Side-chain substitutions in a nanobody against a Dyadobacter 3-hydroxyacyl-ACP dehydratase

The nanobody covers a surface of the Dyadobacter 3-hydroxyacyl-ACP dehydratase built around a helix that displays both hydrophobic and polar side chains. Nearby strands offer backbone groups for hydrogen bonding, and a short helical segment with its adjoining loops completes the site.

Target sequence: MIVSSKNFKYIVKIMPQELYQIKNIVLVDGQLVSEVWVNAGHSVFEGHFPGSPVTPGVMQLQMVRDILSAYLAKPLRLKSLRTCKFLEVMNPASSPAMTITIRYKEEHEIEVTASGKGNDAIFFKMQATYA

Starting nanobody sequence: DVQLVESGGGLVQAGGSLRLSCAASGFTFSDSFMYWGRQAPGKGREWVSGIADDGDTTAYASSVKGRFTISRDNAKNTLYLQMNNLKPEDTALYYCAKLTVSSGGASDYWGQGTQVTVSS

Backbone model:
Amino acid sequence: MIVSSKNFKYIVKIMPQELYQIKNIVLVDGQLVSEVWVNAGHSVFEGHFPGSPVTPGVMQLQMVRDILSAYLAKPLRLKSLRTCKFLEVMNPASSPAMTITIRYKEEHEIEVTASGKGNDAIFFKMQATYA
Amino acid sequence: DVQLVESGGGLVQAGGSLRLSCAASGFTFSDSFMYWGRQAPGKGREWVSGIADDGDTTAYASSVKGRFTISRDNAKNTLYLQMNNLKPEDTALYYCAKLTVSSGGASDYWGQGTQVTVSS
């Protein structure tokens, strides 16, 4: 088994009014692994489904771009989304944490396969190209 | 700095249509995911729709899916929301928004909003 570990790039400081927080980004076995906490008390959830907030799928896609951009230390633009499946609803009131795993390959563009999951669920899987 | 200015709201009867615009400045619009939210009187802010920087990847709240269409024109730095088959429950102040990640958290910027009132 090849264990590839990299120094943690940085812990990003939490702002109290933030919609979500990237807790860490770690390279493990050729994949980026990031813990993300979603603020279930954010005002965007108050009117959506009382008592059952839903994290929008497009916000989950932005989380993937933001994590990869922070790790690579450069801005990224979504060039194409080849596949994206939202398998279970991410409800931050019942499970505020999500583990996002990103495998990427840098050639002319950045090819990405990513997923987000909790303890008992996979929330999304995606394949995309970034420039 | 970041400015988001919404327009196109108004009074409309149920079943009618409106098109909202959001003029953006102070950031690179074509690199940003953009969102619409709304706030009905006495209620919290509700997410309505979002669109990725590619202009093709979109998502909608279930209450508006099939009736609302988000779009963007990156050349004009403008975000749009086409609202069809409007219902009284769509009455709200509508905001465009962007999320900005700094220091590891995502904070949102909102415009002042444009009022949409749907009469029965």
């Amino acid at each position: 088994m090849i264990v590839s570990s990299k120094n943690f790039k940085y812990i990003v400081k939490i702002m109290p009014q933030e919609l979500y927080q990237i807790k860490n980004i770690v390279l493990v076995d050729g994949q980026l692994v990031s813990e993300v906490w979603v603020n279930a008390g954010h005002s965007v959830f108050e009117g959506h489904f009382p008592g059952s907030p839903v994290t929008p799928g497009v916000m989950q896609l932005q989380m993937v771009r933001d994590i990869l951009s922070a790790y690579l230390a450069k801005p990224l633009r979504l060039k194409s989304l080849r596949t994206c499946k939202f398998l279970e609803v991410m409800n931050p009131a019942s499970s505020p944490a999500m583990t996002i795993t990103i495998r990427y390959k840098e050639e002319h563009e950045i090819e990405v396969t990513a997923s987000g999951k909790g303890n008992d669920a996979i929330f999304f899987k995606m394949q995309a190209t970034y420039a | 700095d970041v400015q988001l200015v919404e327009s196109g709201g108004g009074l409309v009867q149920a079943g009618g249509s409106l098109r909202l615009s959001c003029a953006a400045s102070g950031f690179t619009f074509s690199d940003s995911f953009m969102y619409w939210g709304r706030q009905a009187p006495g209620k919290g802010r509700e997410w309505v729709s979002g669109i990725a920087d590619d202009g093709d990847t979109t998502a909608y709240a279930s209450s508006v899916k099939g009736r609302f269409t988000i779009s963007r024109d990156n050349a004009k730095n403008t975000l749009y929301l086409q609202m069809n088959n409007l219902k009284p429950e769509d009455t709200a102040l509508y905001y465009c928004a962007k999320l900005t990640v700094s220091s590891g958290g995502a904070s949102d910027y909102w415009g002042q909003g444009t009022q949409v009132t749907v009469s029965s």

Numbering is sequential along each chain and follows no antibody scheme. All structures and effects are computed rather than measured, and real binding may differ.

In the starting model, binder F33 and Y35 in CDR1 and L99 in CDR3 rest on the central helix. CDR2 reaches the strand bearing target L78 and L81, while the CDR3 backbone pairs with target L19, Y20 and I22. Each design is made from, and compared with, the reference, meaning the best design so far, initially the starting sequence.

In comparison to the reference, the binder carrying A52S shows a large predicted loss of affinity. Binder A52 in CDR2 only grazes target V58 and L78, yet with serine the complex cannot be modelled reliably. A hydroxyl may be costly between these hydrophobic residues, although such light contacts hardly explain the size of the effect.

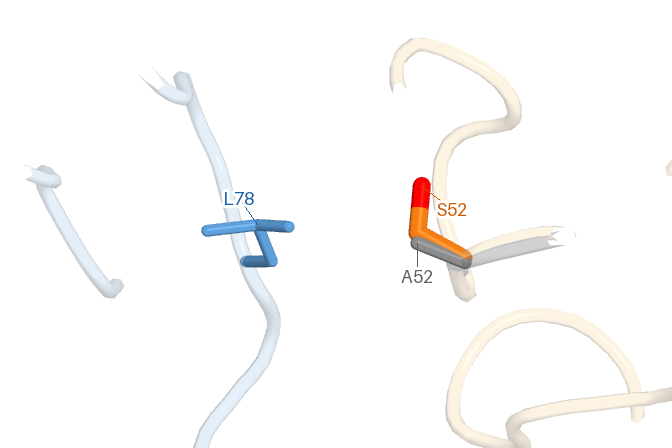
A52S laid onto the reference pose near target L78, with the old side chain gray, the new one orange and target residues blue. Only one of the repeated predictions is pictured each time, with dashes for its possible hydrogen bonds; only those that persist from model to model count as bonds in the text.

The D53I variant is predicted to bind the target far worse. Binder D53 in CDR2 forms a salt bridge with target R65 and a hydrogen bond to the backbone of target L78. The variant has no dependable pose, possibly because a branched hydrocarbon side chain crowds this polar spot and offers no hydrogen bond.

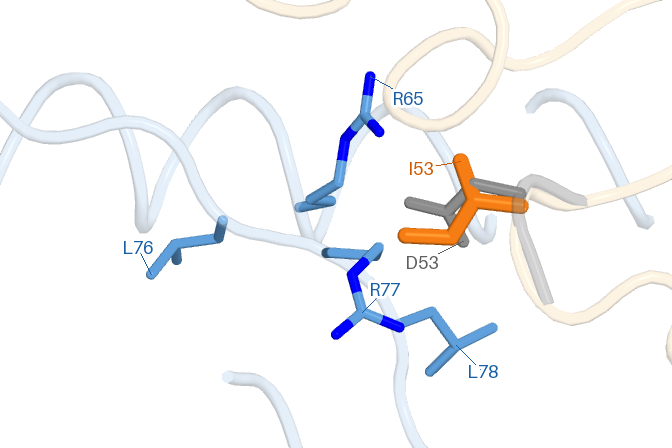
D53I laid onto the reference pose, with target R65, L76, R77 and L78.

The next substitution, G105N, is expected to help binding. Glycine at this CDR3 position brushes target E18, Y20 and Q21, whereas asparagine lies against E18 and hydrogen-bonds to Q21. These additions plausibly outweigh a contact lost elsewhere, between binder E46 and target H48. This design becomes the reference.

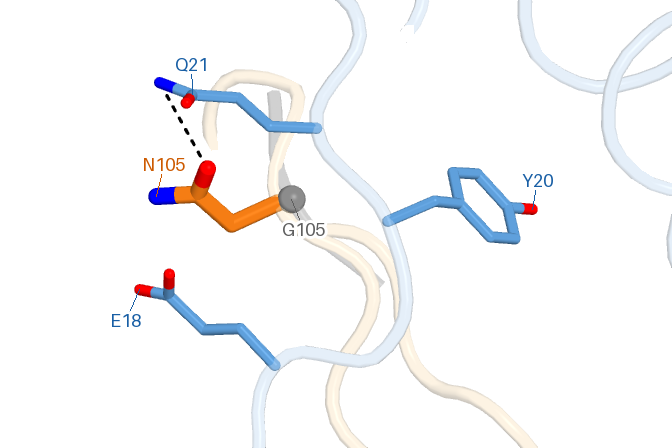
G105N with target E18, Y20 and Q21.

With Y35A+T57P, the modelled interaction is severely undermined. Binder Y35 covers target V58 and M59 and hydrogen-bonds to Q62, while binder T57 in CDR2 meets target L81. No reliable pose remains. Alanine removes both ring and hydroxyl, and proline may distort the backbone, but their contributions cannot be separated.

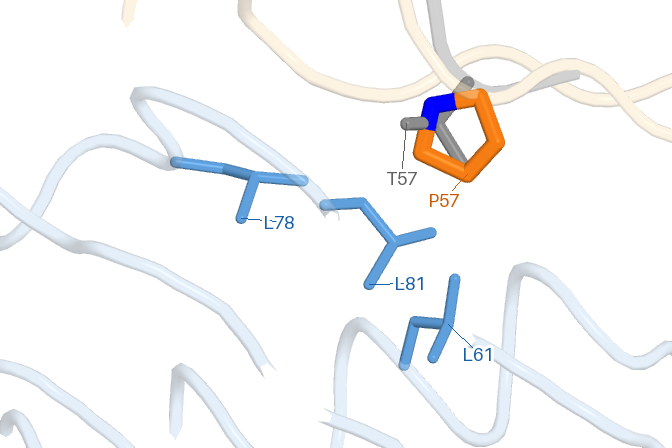
T57P laid onto the reference pose, with target L61, L78 and L81.

The complex formed with the binder bearing Y35W is predicted to be far looser than the reference complex. Tryptophan keeps an aromatic side chain in CDR1, but the binder's placement becomes uncertain. The larger ring may fit poorly against target V58 and M59, and it lacks the hydroxyl with which tyrosine can reach Q62.

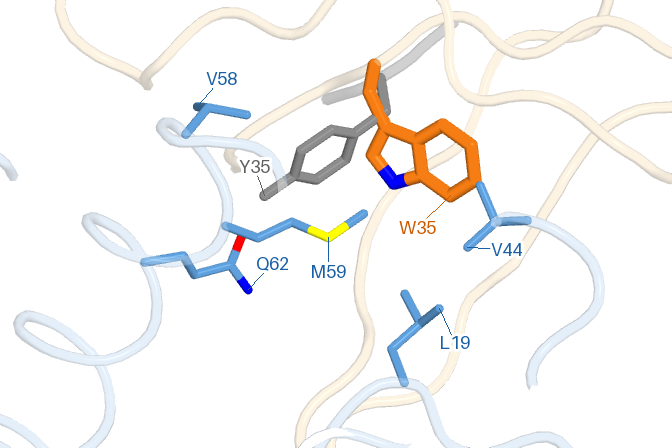
Y35W with target L19, V44, V58, M59 and Q62.

Relative to the reference, the binder carrying D53S+A106I shows a steep fall in computed affinity. Binder D53 engages target R65, R77 and L78, while binder A106 in CDR3 pairs with the backbone of target L19 and Y20 and rests against Y20. Serine cannot keep the salt bridge, and isoleucine could push the paired backbones apart. Without a trustworthy pose, this design alone does not distinguish the two.

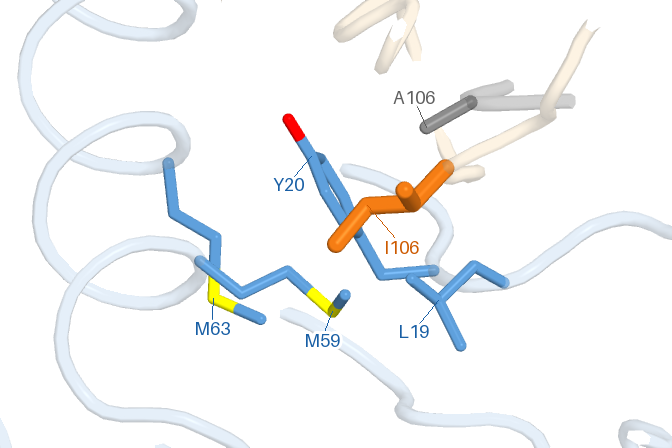
A106I laid onto the reference pose, with target L19, Y20, M59 and M63.

The G50S variant is expected to bind much more weakly. Binder G50, at the start of CDR2, makes only marginal contact with target V58, and the variant finds no well-defined placement. The contacts explain little here; the position may lack room for any side chain.

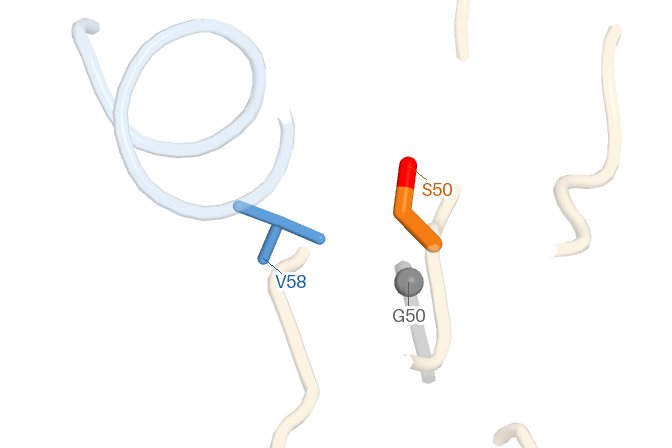
G50S with target V58.

Next is L99F, which is predicted to hurt binding severely. Binder L99 in CDR3 sits against target L19 and Q62, where a strand meets the central helix. Phenylalanine is also hydrophobic but yields no credible complex, suggesting that its broad, rigid ring does not fit this junction.

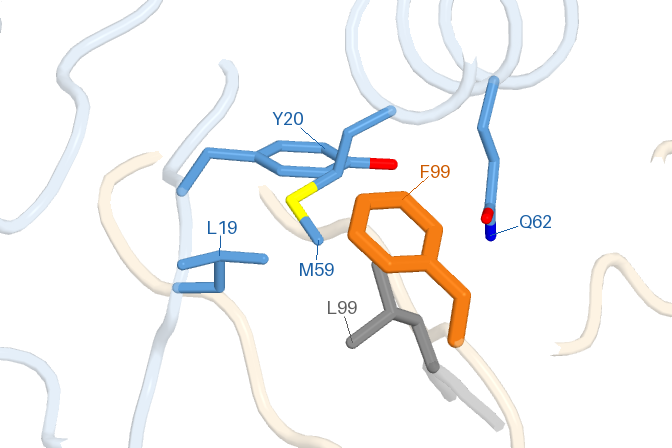
L99F laid onto the reference pose, with target L19, Y20, M59 and Q62.

Owing to F33N+T58L, the computed interaction is greatly weakened. Binder F33 spreads across target V58, L61, Q62 and R65, whereas binder T58 in CDR2 scarcely reaches target V58. The variant's pose is unresolved. Replacing the ring with a small amide seems the likelier cause, but neither substitution is tested alone.

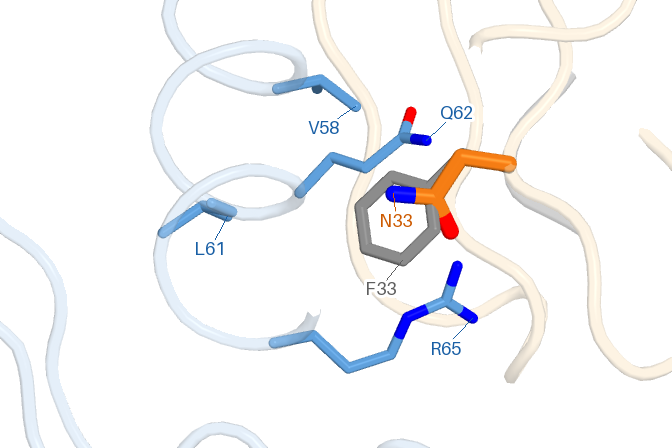
F33N laid onto the reference pose, with target V58, L61, Q62 and R65.

The complex with the binder bearing S30R+G104M is expected to be much looser. Binder S30 in CDR1 lightly touches target R77, and binder G104 in CDR3 shares a backbone hydrogen bond with target I22. No dependable pose emerges. Arginine could repel R77, and methionine could disfavor a loop shape open to glycine, so either or both may be responsible.

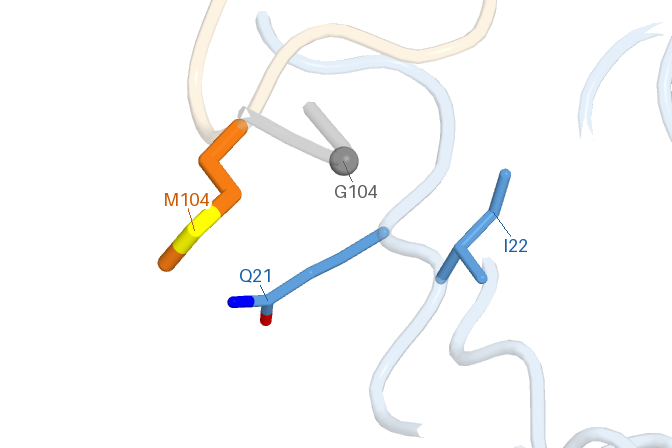
G104M laid onto the reference pose, with target Q21 and I22.

In comparison to the reference, the binder carrying L99I+S102R shows a predicted gain in affinity. Binder I99 keeps leucine's contacts with target L19 and Q62, adds Y20 and M59, and hydrogen-bonds to Q62 through its backbone. Position 102, also in CDR3, has no persistent target contact as serine or arginine. The contacts suggest a better fit for isoleucine, but the gain belongs to the pair, and both join G105N in the reference.

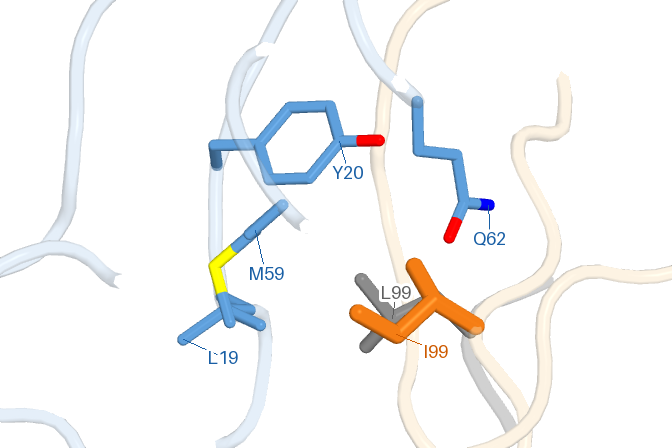
L99I with target L19, Y20, M59 and Q62.

The G50S+A106V variant is modelled as binding far worse. It enlarges two small binder residues, one beside target V58 and one paired with target L19 and Y20, and cannot be placed with confidence. Because G50S alone is already strongly unfavorable, the result says little about valine at position 106.

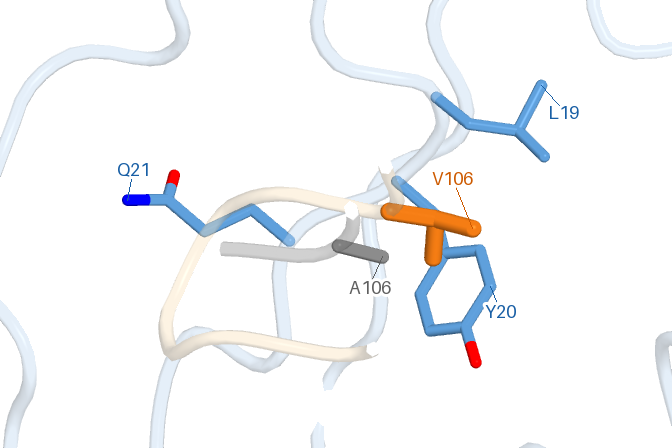
A106V laid onto the reference pose, with target L19, Y20 and Q21.

The next design carries N105D, which is expected to hurt binding greatly. In the current reference, binder N105 lies against target Q21 and hydrogen-bonds to it. Aspartate has nearly the same shape but gives no reliable pose. It lacks the amide's hydrogen-bond donor and brings negative charge near target E18, either of which could account for the loss.

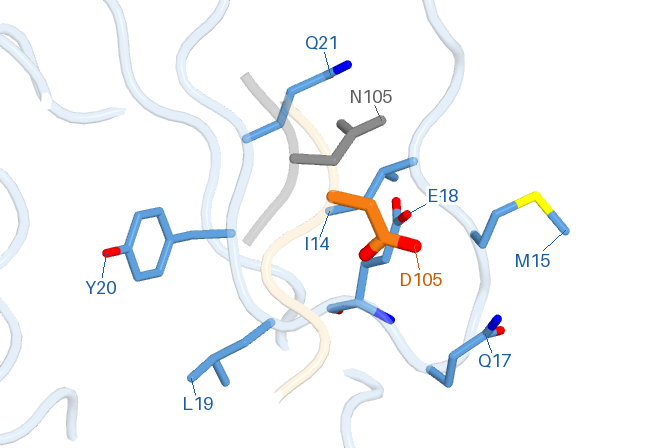
N105D laid onto the reference pose, with nearby target residues including E18, Y20 and Q21.

Due to A106E, the predicted interaction is strongly undermined. Binder A106 holds its methyl group against target Y20 amid the backbone pairing, and with glutamate the binding mode is uncertain. A longer, charged side chain may crowd this segment or be repelled by target E18.

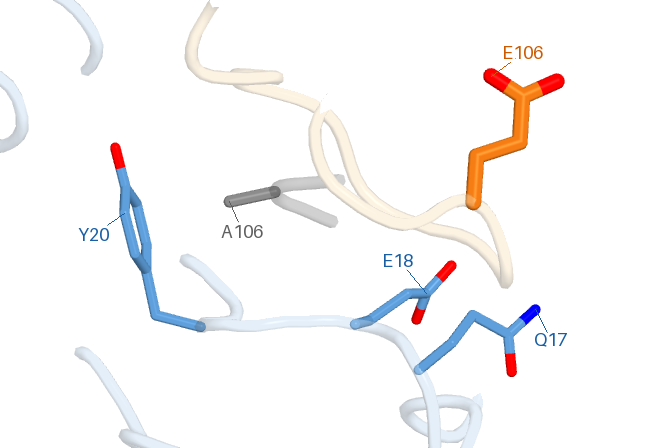
A106E laid onto the reference pose, with target Q17, E18 and Y20.

The complex formed with the binder bearing D53S is predicted to be tighter than the reference complex. Serine keeps the hydrogen bond to the backbone of target L78 but gives up the salt bridge to R65 and the packing against R77 and L78. Elsewhere, binder F33 gains contact with target L78, and binder W47 loses target H48. The salt bridge thus appears dispensable, and the contrast with D53I suggests that a small, hydrogen-bonding side chain is what matters. The result also points to A106I as the liability in D53S+A106I, although the reference has since changed. D53S is carried forward.

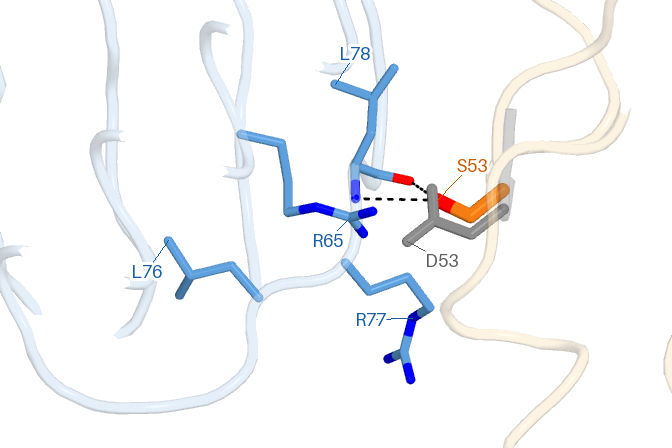
D53S with target R65, L76, R77 and L78.

Compared with the reference, the binder carrying D108Y shows a large loss of predicted affinity. Binder D108 in CDR3 hydrogen-bonds to target H42, whereas tyrosine finds no lasting partner. The binder shifts, losing the contact of Y35 with target M59 and the backbone hydrogen bonds from R45 to target G47 and from I99 to target Q62. Aspartate may therefore help set the overall orientation, or the ring may be too bulky.

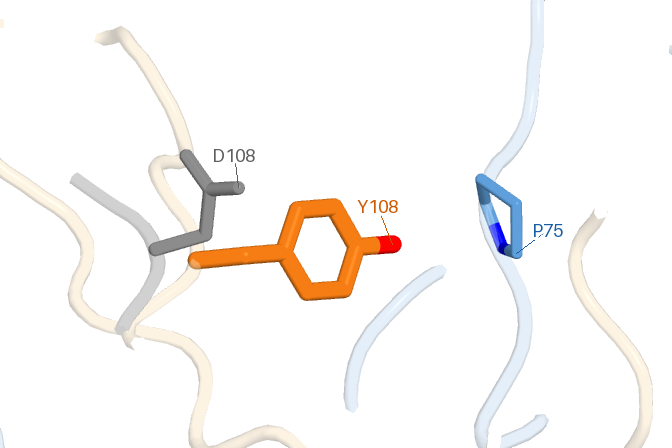
D108Y with target P75, the reference binder laid onto the variant's pose.

The best design overall is G105N+L99I+S102R+D53S, which has a confidently modelled interface and is predicted to bind far better than the starting nanobody.

Final sequence: DVQLVESGGGLVQAGGSLRLSCAASGFTFSDSFMYWGRQAPGKGREWVSGIASDGDTTAYASSVKGRFTISRDNAKNTLYLQMNNLKPEDTALYYCAKITVRSGNASDYWGQGTQVTVSS

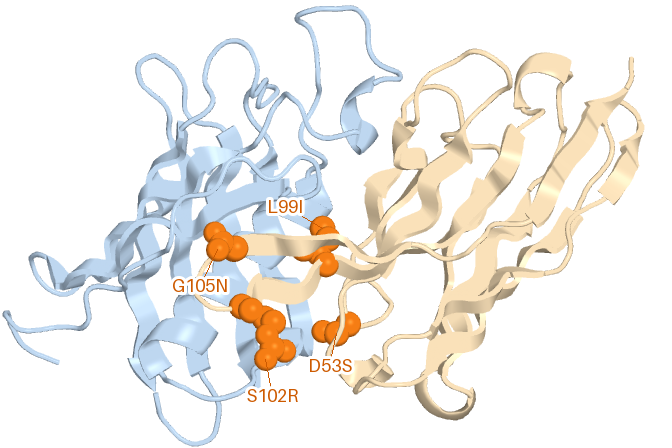
The final complex, with the target pale blue, the binder pale orange and side chains that differ from the start as orange spheres.

The predictions favor a binder that covers the central helix, around target V58, M59 and Q62, with closely fitted side chains: phenylalanine at 33, tyrosine at 35 and an aliphatic residue at 99, with isoleucine ranking best in the company of R102. Larger rings at 35 or 99 are disfavored. Along the target strand from L19 to I22, they favor backbone pairing through the small binder residues G104 and A106, with a neutral amide at 105 to hydrogen-bond to target Q21. Acidic side chains at 105 and 106 are best avoided, as is, probably, added bulk at 106.

In CDR2, the models prefer glycine at 50 and alanine at 52 to serine, and favor a small polar residue at 53 that reaches the backbone of target L78. At the other side of the site, they favor retaining binder D108 against target H42, near where framework residues R45, E46, W47 and W110 cover target V44, G47 and P56. Overall, close fit and satisfied hydrogen bonds appear to count for more on this surface than added size or charge.